Antibody variants against a DUF2442 domain-containing protein

The surface this antibody Fv covers is a patchwork of helices, strands and loops, with aromatic, aliphatic and acidic side chains among stretches of accessible backbone. It belongs to a DUF2442 domain-containing protein from the Terrabacteria group. Nothing here is measured in the laboratory: structures and binding outcomes alike are computed.

Target sequence: MGKGALLDEVVAGPVPCEPDIVSVTAEPGHRVLLEYETGERRRFDVSPYIHGDFYGALNDEDYFKQVQVMAGGMVIGWPNGQDIAPDDLYELSEPVE

Starting binder: VH: QVQLVQSGAEVKKPGASVKVSCKASGYNIYGSPLNWMRQAPGQGLEWMGWIIPLFDEPTYADKFQGRVTFTLDTSISTAYMELSRLRSDDTAVYYCARMDMKAGGFSNLDIWGQGTLVTVSS VL: DVVMTQSPLSLPVTLGQPASISCRSSQSLVDSNGYTLLHWYLQKPGQSPQLLIYEVSNRASGVPDRFSGSGSGTDFTLKISRVEAEDVGVYYCMQGHQTPFTFGQGTKLEIK

Predicted complex (target, then binder):
């Protein structure tokens, strides 16, 4: 669920809405540090997603560092279009103090 | 419930175009490339290409380059495949399928639409 | 393009007996991180394909343990320890290593 839904029209089906991401920082070992609008910080391991031709580009550390918050805070992504699902980012990350 | 629901069967004449829709529900389409396959009657599966949600960026198999267009409307979680200049050998069931990107399950097609039969006949 | 070759293309099996399907790729399916991107699908009569095995040997959710996959590099096998009536359909191997993604020709399993 993205932003902009009217109050009475917020429910767009059974998909849960995660909070928006406000920043992402690349870390060693193909990890990213996520900060959510709630102030929550979480660390996500991107390594398991780095498969095949397209996502394999993320093995390049200089390219990996180009990660940005995209789609208005819904996802993180890289310049050539690799992105990671909001559900995975939240559910499979680990809290950071 | 995670599912992909496709538009209904179509009958077309040679030279026409067809546009098949694929609506995602129960998951966020970002982070999961959406693939299109087809299967002619009595034949195997053929990958047509995929679309990357973030930049609405399609990749097409060479065989379909120039005749197929994939688009995505993220606001209604719906992907579209349009195939133009139809020929009788384009008669097939067309499928959309989600690529699983979860850790430990990469590049497999874990959720498939029900299929859309497109019949091209004079 | 990576060519995927299945054998046999037709597999009549007596109920309760084992079945084995071979899949061979024209190139290694091992990616730079050591994952082998070979997947198996079952298309039951009148249905969409469904994921059966991913990354050579991992059963998808809800798939019975009588299904197992094995192999490495370019040579892969799907085994069914005891065939049941619900196993009838066409089995496809698929490589997800590089685009265009490609499927084997299919193996039609029938109860004889």
């Amino acid at each position: 669920m993205g932003k902009g839904a009217l109050l009475d029209e917020v429910v767009a089906g059974p998909v849960p809405c995660e909070p928006d991401i406000v920043s992402v920082t690349a870390e060693p070992g193909h990890r990213v540090l996520l900060e959510y609008e709630t102030g929550e910080r979480r660390r996500f391991d991107v390594s398991p997603y780095i498969h095949g031709d397209f996502y394999g580009a993320l093995n390049d550390e200089d390219y990996f560092k180009q990660v940005q918050v995209m789609a208005g805070g819904m996802v993180i992504g890289w310049p050539n279009g690799q992105d990671i699902a909001p559900d995975d980012l939240y559910e499979l990350s680990e809290p950071v103090e | 419930q995670v599912q992909l629901v496709q538009s209904g069967a179509e009958v077309k004449k040679p030279g026409a175009s067809v546009k098949v829709s694929c609506k995602a529900s129960g998951y966020n389409i970002y982070g999961s490339p959406l693939n299109w396959m087809r299967q002619a009657p009595g034949q195997g599966l053929e990958w047509m290409g995929w679309i990357i949600p973030l930049f609405d960026e399609p990749t097409y198999a060479d065989k379909f380059q120039g005749r197929v267009t994939f688009t995505l409307d993220t606001s209604i979680s719906t992907a579209y495949m349009e195939l133009s200049r139809l020929r009788s050998d384009d008669t097939a069931v067309y499928y959309c399928a989600r690529m699983d990107m979860k850790a430990g399950g990469f590049s497999n097609l874990d959720i498939w639409g029900q299929g859309t039969l497109v019949t091209v006949s004079s | 393009d990576v060519v995927m070759t299945q054998s046999p293309l037709s597999l009549p099996v007596t109920l309760g007996q084992p079945a084995s399907i071979s899949c061979r790729s024209s190139q290694s399916l091992v990616d730079s991180n050591g994952y082998t991107l070979l997947h198996w699908y079952l298309q039951k009569p009148g249905q969409s394909p469904q994921l059966l095995i991913y990354e050579v040997s991992n059963r998808a959710s809800g798939v019975p343990d009588r299904f197992s996959g094995s192999g490495s590099g370019t040579d892969f096998t799907l085994k069914i320890s005891r065939v049941e009536a619900e196993d009838v359909g066409v089995y496809y191997c698929m490589q997800g290593h590089q685009t265009p993604f490609t499927f084997g020709q299919g193996t039609k399993l029938e109860i004889k």

Binder residues carry H: for the heavy chain or L: for the light chain, and target residues have no prefix. Numbering is sequential along each chain, not by an antibody scheme. Each trial edits the baseline, meaning the best design so far, and is compared with it.

1. Does H:W50→Q leave the target bound more firmly than the baseline does? No, far less firmly, by prediction. In CDR-H2, H:W50 rests against target F54, pairing two aromatic side chains. Glutamine is smaller and polar, so it probably cannot cover that ring as well. The variant has no reliably modelled placement on the target, so its own contacts are unknown.

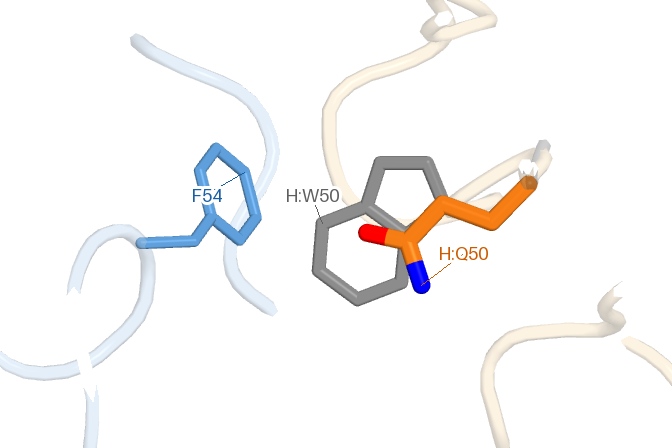
H:W50→Q beside target F54, with the variant laid onto the baseline's pose, the old side chain in gray, the new in orange and the target in blue. Only one of the repeated predictions is pictured each time, with dashes for its possible hydrogen bonds; a bond that most other predictions lack is treated as absent in the text.

2. Would ordering H:Y30→I give me a better binder than I have now? No, it is predicted to be a worse one. The CDR-H1 tyrosine lies across a nonpolar patch of target A71, M74 and V75. Isoleucine is hydrophobic but lacks the broad ring that may be needed to span them. How this variant sits on the target is uncertain.

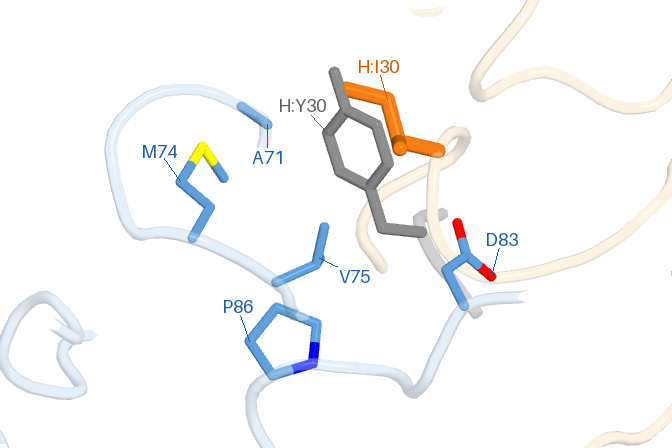
H:Y30→I with target A71, M74, V75, D83 and P86.

3. Were the binder to carry H:W50→I, how would it fare against the target? Likely far worse than the baseline. The tryptophan that meets F54 is gone, and no dependable binding geometry emerges. Since a nonpolar replacement fares badly, as the polar glutamine does, hydrophobicity alone seems insufficient here.

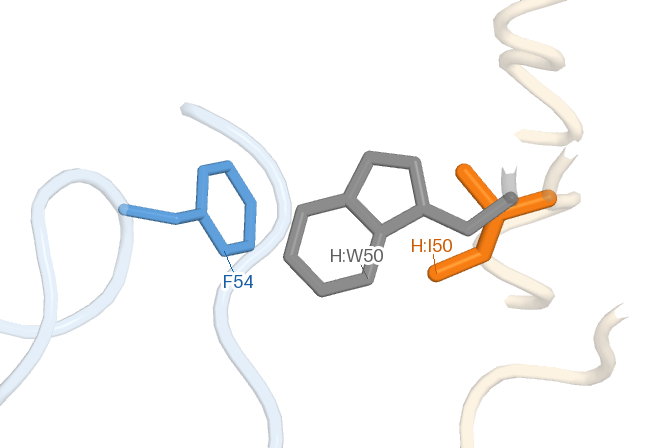
H:W50→I next to target F54.

4. Is the H:M101→N variant worth pursuing for binding? Yes, it is predicted to bind better. Methionine at this CDR-H3 position simply leans on target Y55, whereas asparagine keeps the contact and adds a hydrogen bond to it. Elsewhere, L:E55 gains a hydrogen bond to target H51, and H:Y30 loses touch with A71. A small amide plausibly suits this partly polar surface better than a greasy chain. The edit enters the baseline.

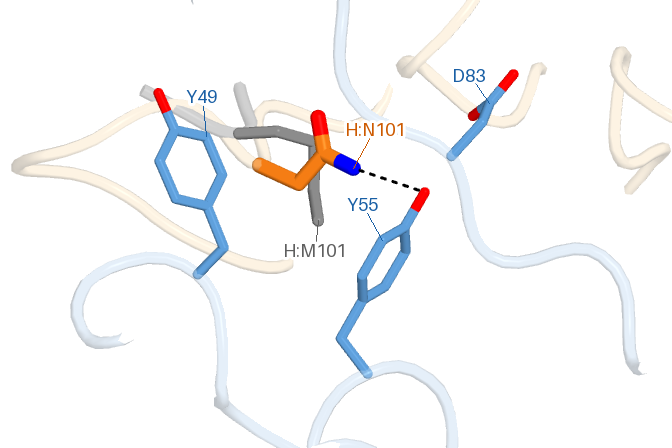
H:M101→N among target Y49, Y55 and D83.

5. Does H:Y30→R hold the target more firmly than the baseline does? No, its predicted hold is much weaker. The tyrosine now contacts M74 and V75, while the arginine variant cannot be placed with confidence. Trading a flat ring for a flexible, charged chain probably serves these nonpolar residues poorly.

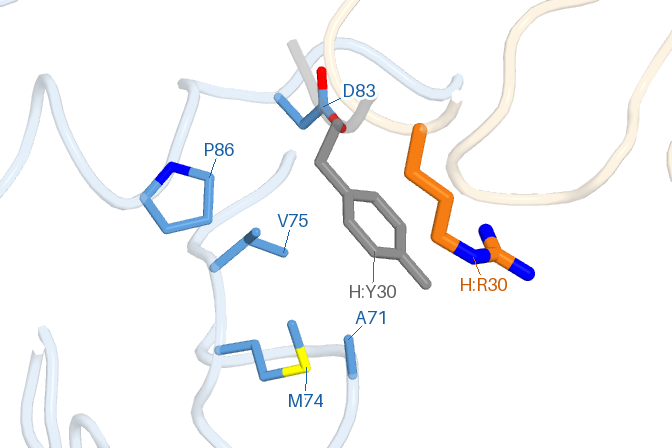
H:Y30→R with target A71, M74, V75, D83 and P86.

6. Would I get a better binder by ordering H:W50→F? No, the prediction is a worse binder. Tryptophan reaches F54, but phenylalanine makes no consistent contact with the target. The penalty is milder than those for glutamine and isoleucine, though against a different baseline. Together they suggest that aromatic character helps, but that the reach of the larger indole is needed.

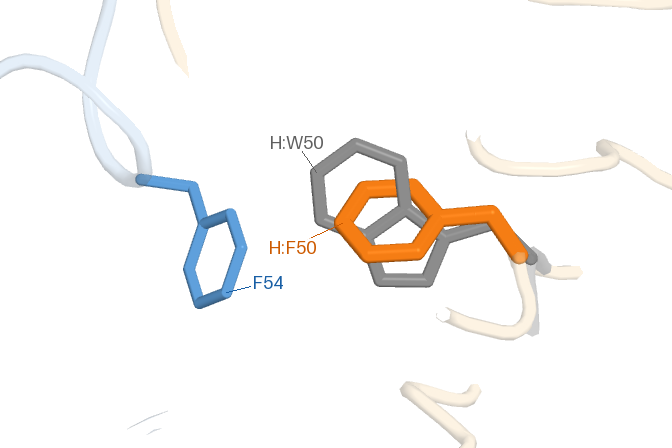
H:W50→F next to target F54.

7. With H:S32→G, how would the binder fare relative to the baseline? Better, according to the prediction. This CDR-H1 serine only grazes D83, whereas glycine hydrogen-bonds through its backbone to Y55 and D83. H:Y30 also regains A71, and H:F106 comes against Y49. Removing the side chain may let the loop approach more closely or bend in a way serine disfavors. The edit is carried forward with H:M101→N.

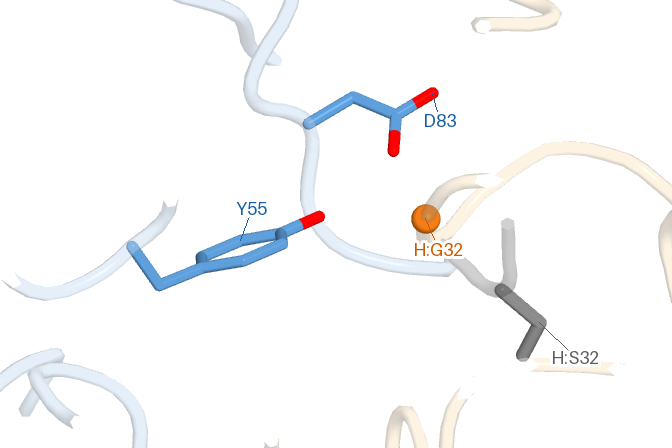
H:S32→G beside target Y55 and D83.

8. Is H:P33→Y worth pursuing for binding? No, it is predicted to bind worse. The CDR-H1 proline sits against F54. Tyrosine contacts F54 and Y55 and hydrogen-bonds to Y55 and the backbones of G81 and D83, while H:N101 gains bonds to D83 and L:S32 to N59. However, the binder shifts on the target, H:G32 loses its backbone bond to D83, and L:N33 no longer rests on N59. The bulky ring may win its contacts at the expense of the overall fit.

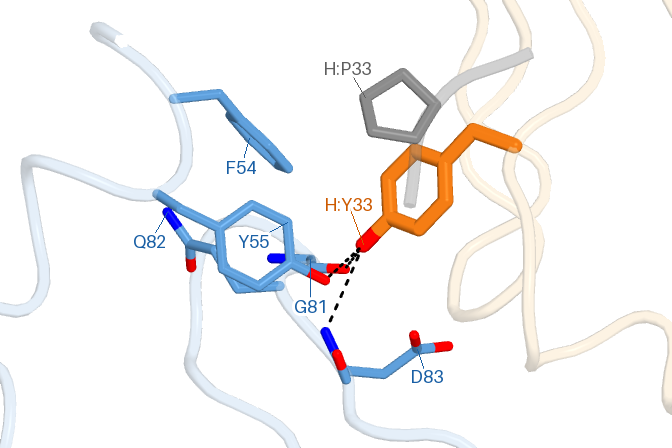
H:P33→Y with target F54, Y55, G81, Q82 and D83.

9. Is the target bound more firmly after L:E55→D? No, less firmly, as computed. The CDR-L2 glutamate hydrogen-bonds to target H51, but aspartate keeps no regular contact with the target. H:N101 picks up a bond to Y55, and L:N33 loses its packing against N59. The charge is unchanged, so the likely problem is a side chain one carbon too short to reach the histidine.

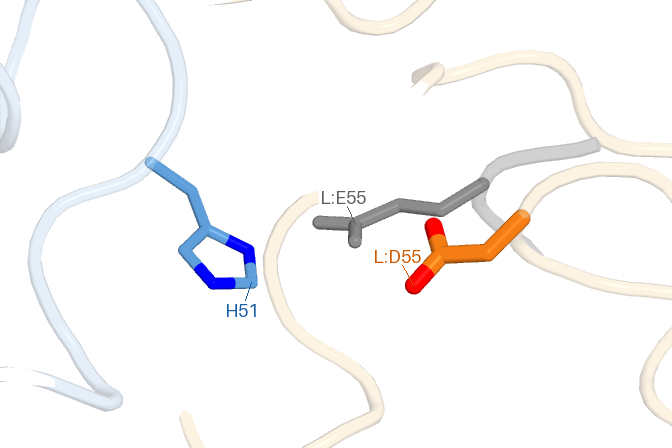
L:E55→D next to target H51.

10. Would ordering H:F106→M improve on the binder I have now? No, it is expected to be about equivalent. In CDR-H3, phenylalanine contacts Y49, and methionine contacts both Y49 and Y55. A flexible hydrophobic chain appears able to stand in for the ring, although the added contact brings no clear benefit. The baseline keeps phenylalanine.

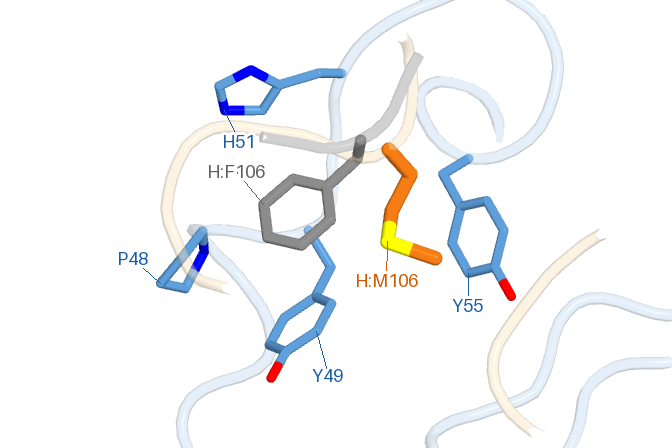
H:F106→M among target P48, Y49, H51 and Y55.

11. Were the binder to carry H:G31→L, how would it compare with the baseline? It would likely fare far worse. The backbone of this CDR-H1 glycine hydrogen-bonds to D83, whereas leucine presses against A85 and P86 without that bond. Packing is also lost between H:N28 and P86, H:Y30 and V75, and L:N33 and N59. The added bulk probably props the loop away from the target.

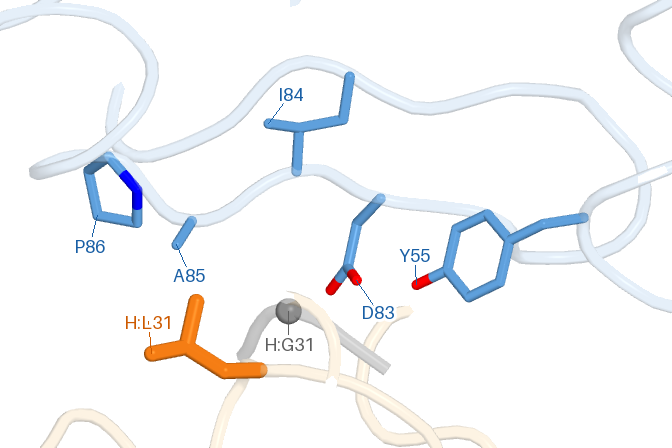
H:G31→L with target Y55, D83, I84, A85 and P86.

12. Is the H:G26→L variant worth taking further? Yes, its computed binding is better. Neither residue at this CDR-H1 position stays in contact with the target. Over in the light chain, L:E55 adds packing against target H51, and L:N33 loses a hydrogen bond to the backbone of I50. These contacts do not explain the gain, though an effect on loop shape is possible. The edit joins the baseline.

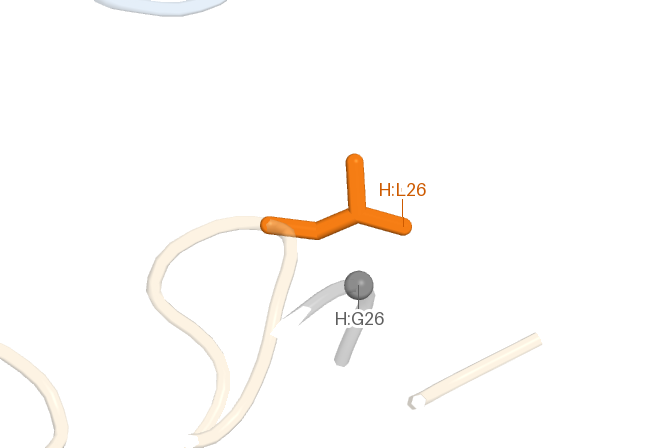
H:G26→L, with no target residue close enough to be drawn.

13. Does L:N33→Y give a firmer grip on the target than the baseline has? No, the predicted grip is far weaker. The CDR-L1 asparagine lies against N59 and hydrogen-bonds to it and to the G56 backbone. Tyrosine touches both and keeps the G56 bond but drops the one to N59, and L:D31 stops packing against G52. A compact amide seems to fit this polar spot better than a large ring.

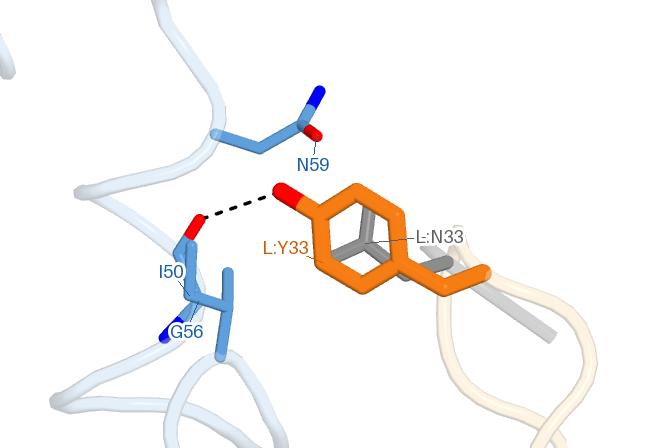
L:N33→Y with target I50, G56 and N59.

14. Would ordering L:Y35→S give me a better binder? No, a much worse one is predicted. The CDR-L1 tyrosine lies against target H51, and serine replaces that packing with a hydrogen bond. Other bonds form from L:D31 to H51, L:S32 to N59 and L:N33 to the I50 backbone. Meanwhile, L:N33 loses its bond to G56, and packing lapses between H:Y30 and D83 and between L:D31 and G52. The new polar contacts, which must compete with water, apparently cannot repay the loss of aromatic cover.

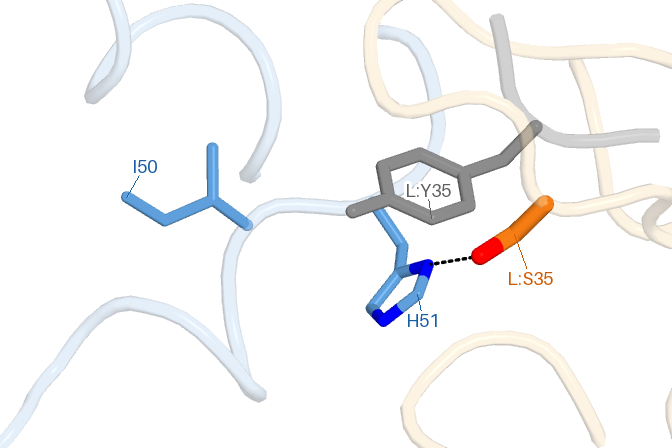
L:Y35→S beside target I50 and H51.

15. How would a binder carrying H:Y30→W fare against the target? Likely on par with the baseline. Tyrosine now covers A71, M74, V75 and D83. Tryptophan gives up M74, keeps the others and extends to A85 and P86, while L:D31 loses its packing against G52. Either broad aromatic side chain seems able to span this patch, and the baseline retains tyrosine.

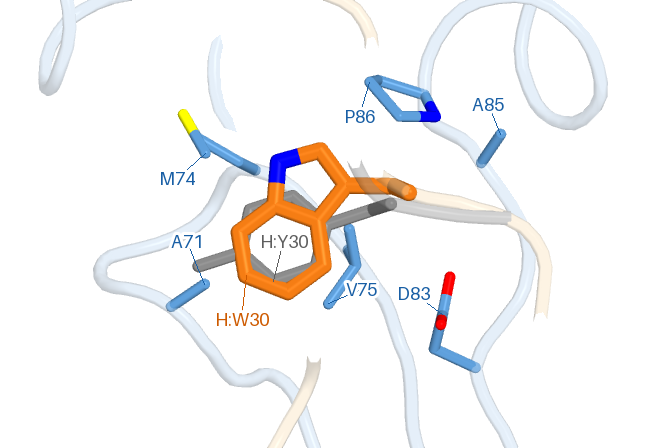
H:Y30→W with target A71, M74, V75, D83, A85 and P86.

16. Is H:Y30→L worth pursuing for binding? No, it is predicted to bind far worse. Of the tyrosine's partners A71, M74, V75 and D83, leucine keeps only V75, and L:E55 also loses its packing against target H51. Taken with isoleucine, arginine and tryptophan, this suggests that the position needs a wide aromatic face.

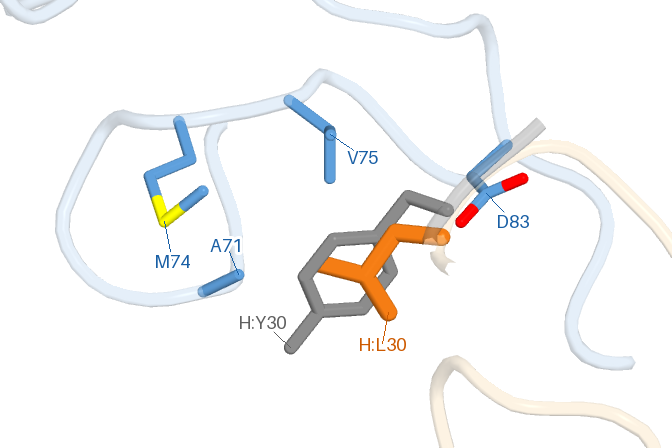
H:Y30→L with target A71, M74, V75 and D83.

The best design in the series combines H:G26→L, H:S32→G and H:M101→N. It ranks far above the start in predicted binding, and its interface is modelled with confidence.

Final binder: VH: QVQLVQSGAEVKKPGASVKVSCKASLYNIYGGPLNWMRQAPGQGLEWMGWIIPLFDEPTYADKFQGRVTFTLDTSISTAYMELSRLRSDDTAVYYCARMDNKAGGFSNLDIWGQGTLVTVSS VL: DVVMTQSPLSLPVTLGQPASISCRSSQSLVDSNGYTLLHWYLQKPGQSPQLLIYEVSNRASGVPDRFSGSGSGTDFTLKISRVEAEDVGVYYCMQGHQTPFTFGQGTKLEIK

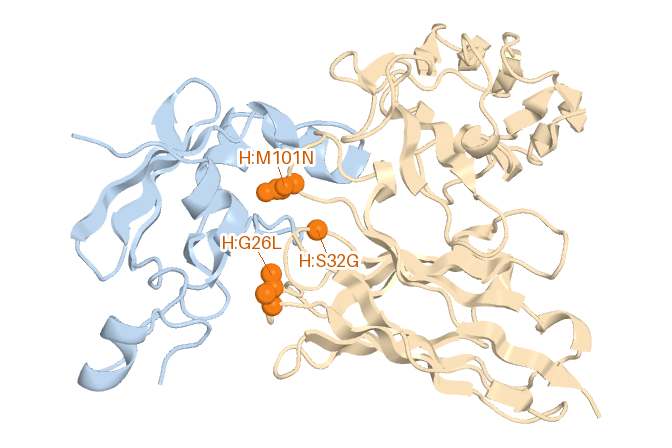
The whole final complex, with the target in pale blue, the binder in pale orange and the side chains that differ from the start as orange spheres.

Against this target, the predictions favor large aromatic side chains at three places: tryptophan at H:50 against F54, tyrosine or tryptophan at H:30 over the patch around A71 and V75, and tyrosine at L:35 against target H51. H:106 accepts either phenylalanine or methionine beside Y49. H:I52, H:L54 and H:F55 add hydrophobic cover around M70 and G81, although no trial tests them.

Near D83, the predictions favor glycine at H:31 and H:32, where the backbone makes the hydrogen bonds, followed by proline at H:33. The preferred polar side chains are glutamate at L:55 to reach target H51, asparagine at L:33 for G56 and N59, and asparagine at H:101, which bonds to Y55 when introduced and to D88 in the final complex. Leucine is favored over glycine at H:26, for reasons the contacts leave open.

The changes to avoid, by these predictions, are shrinking the three key aromatics, shortening L:E55, and adding bulk at H:31, H:33 or L:33, even when the replacement offers new contacts.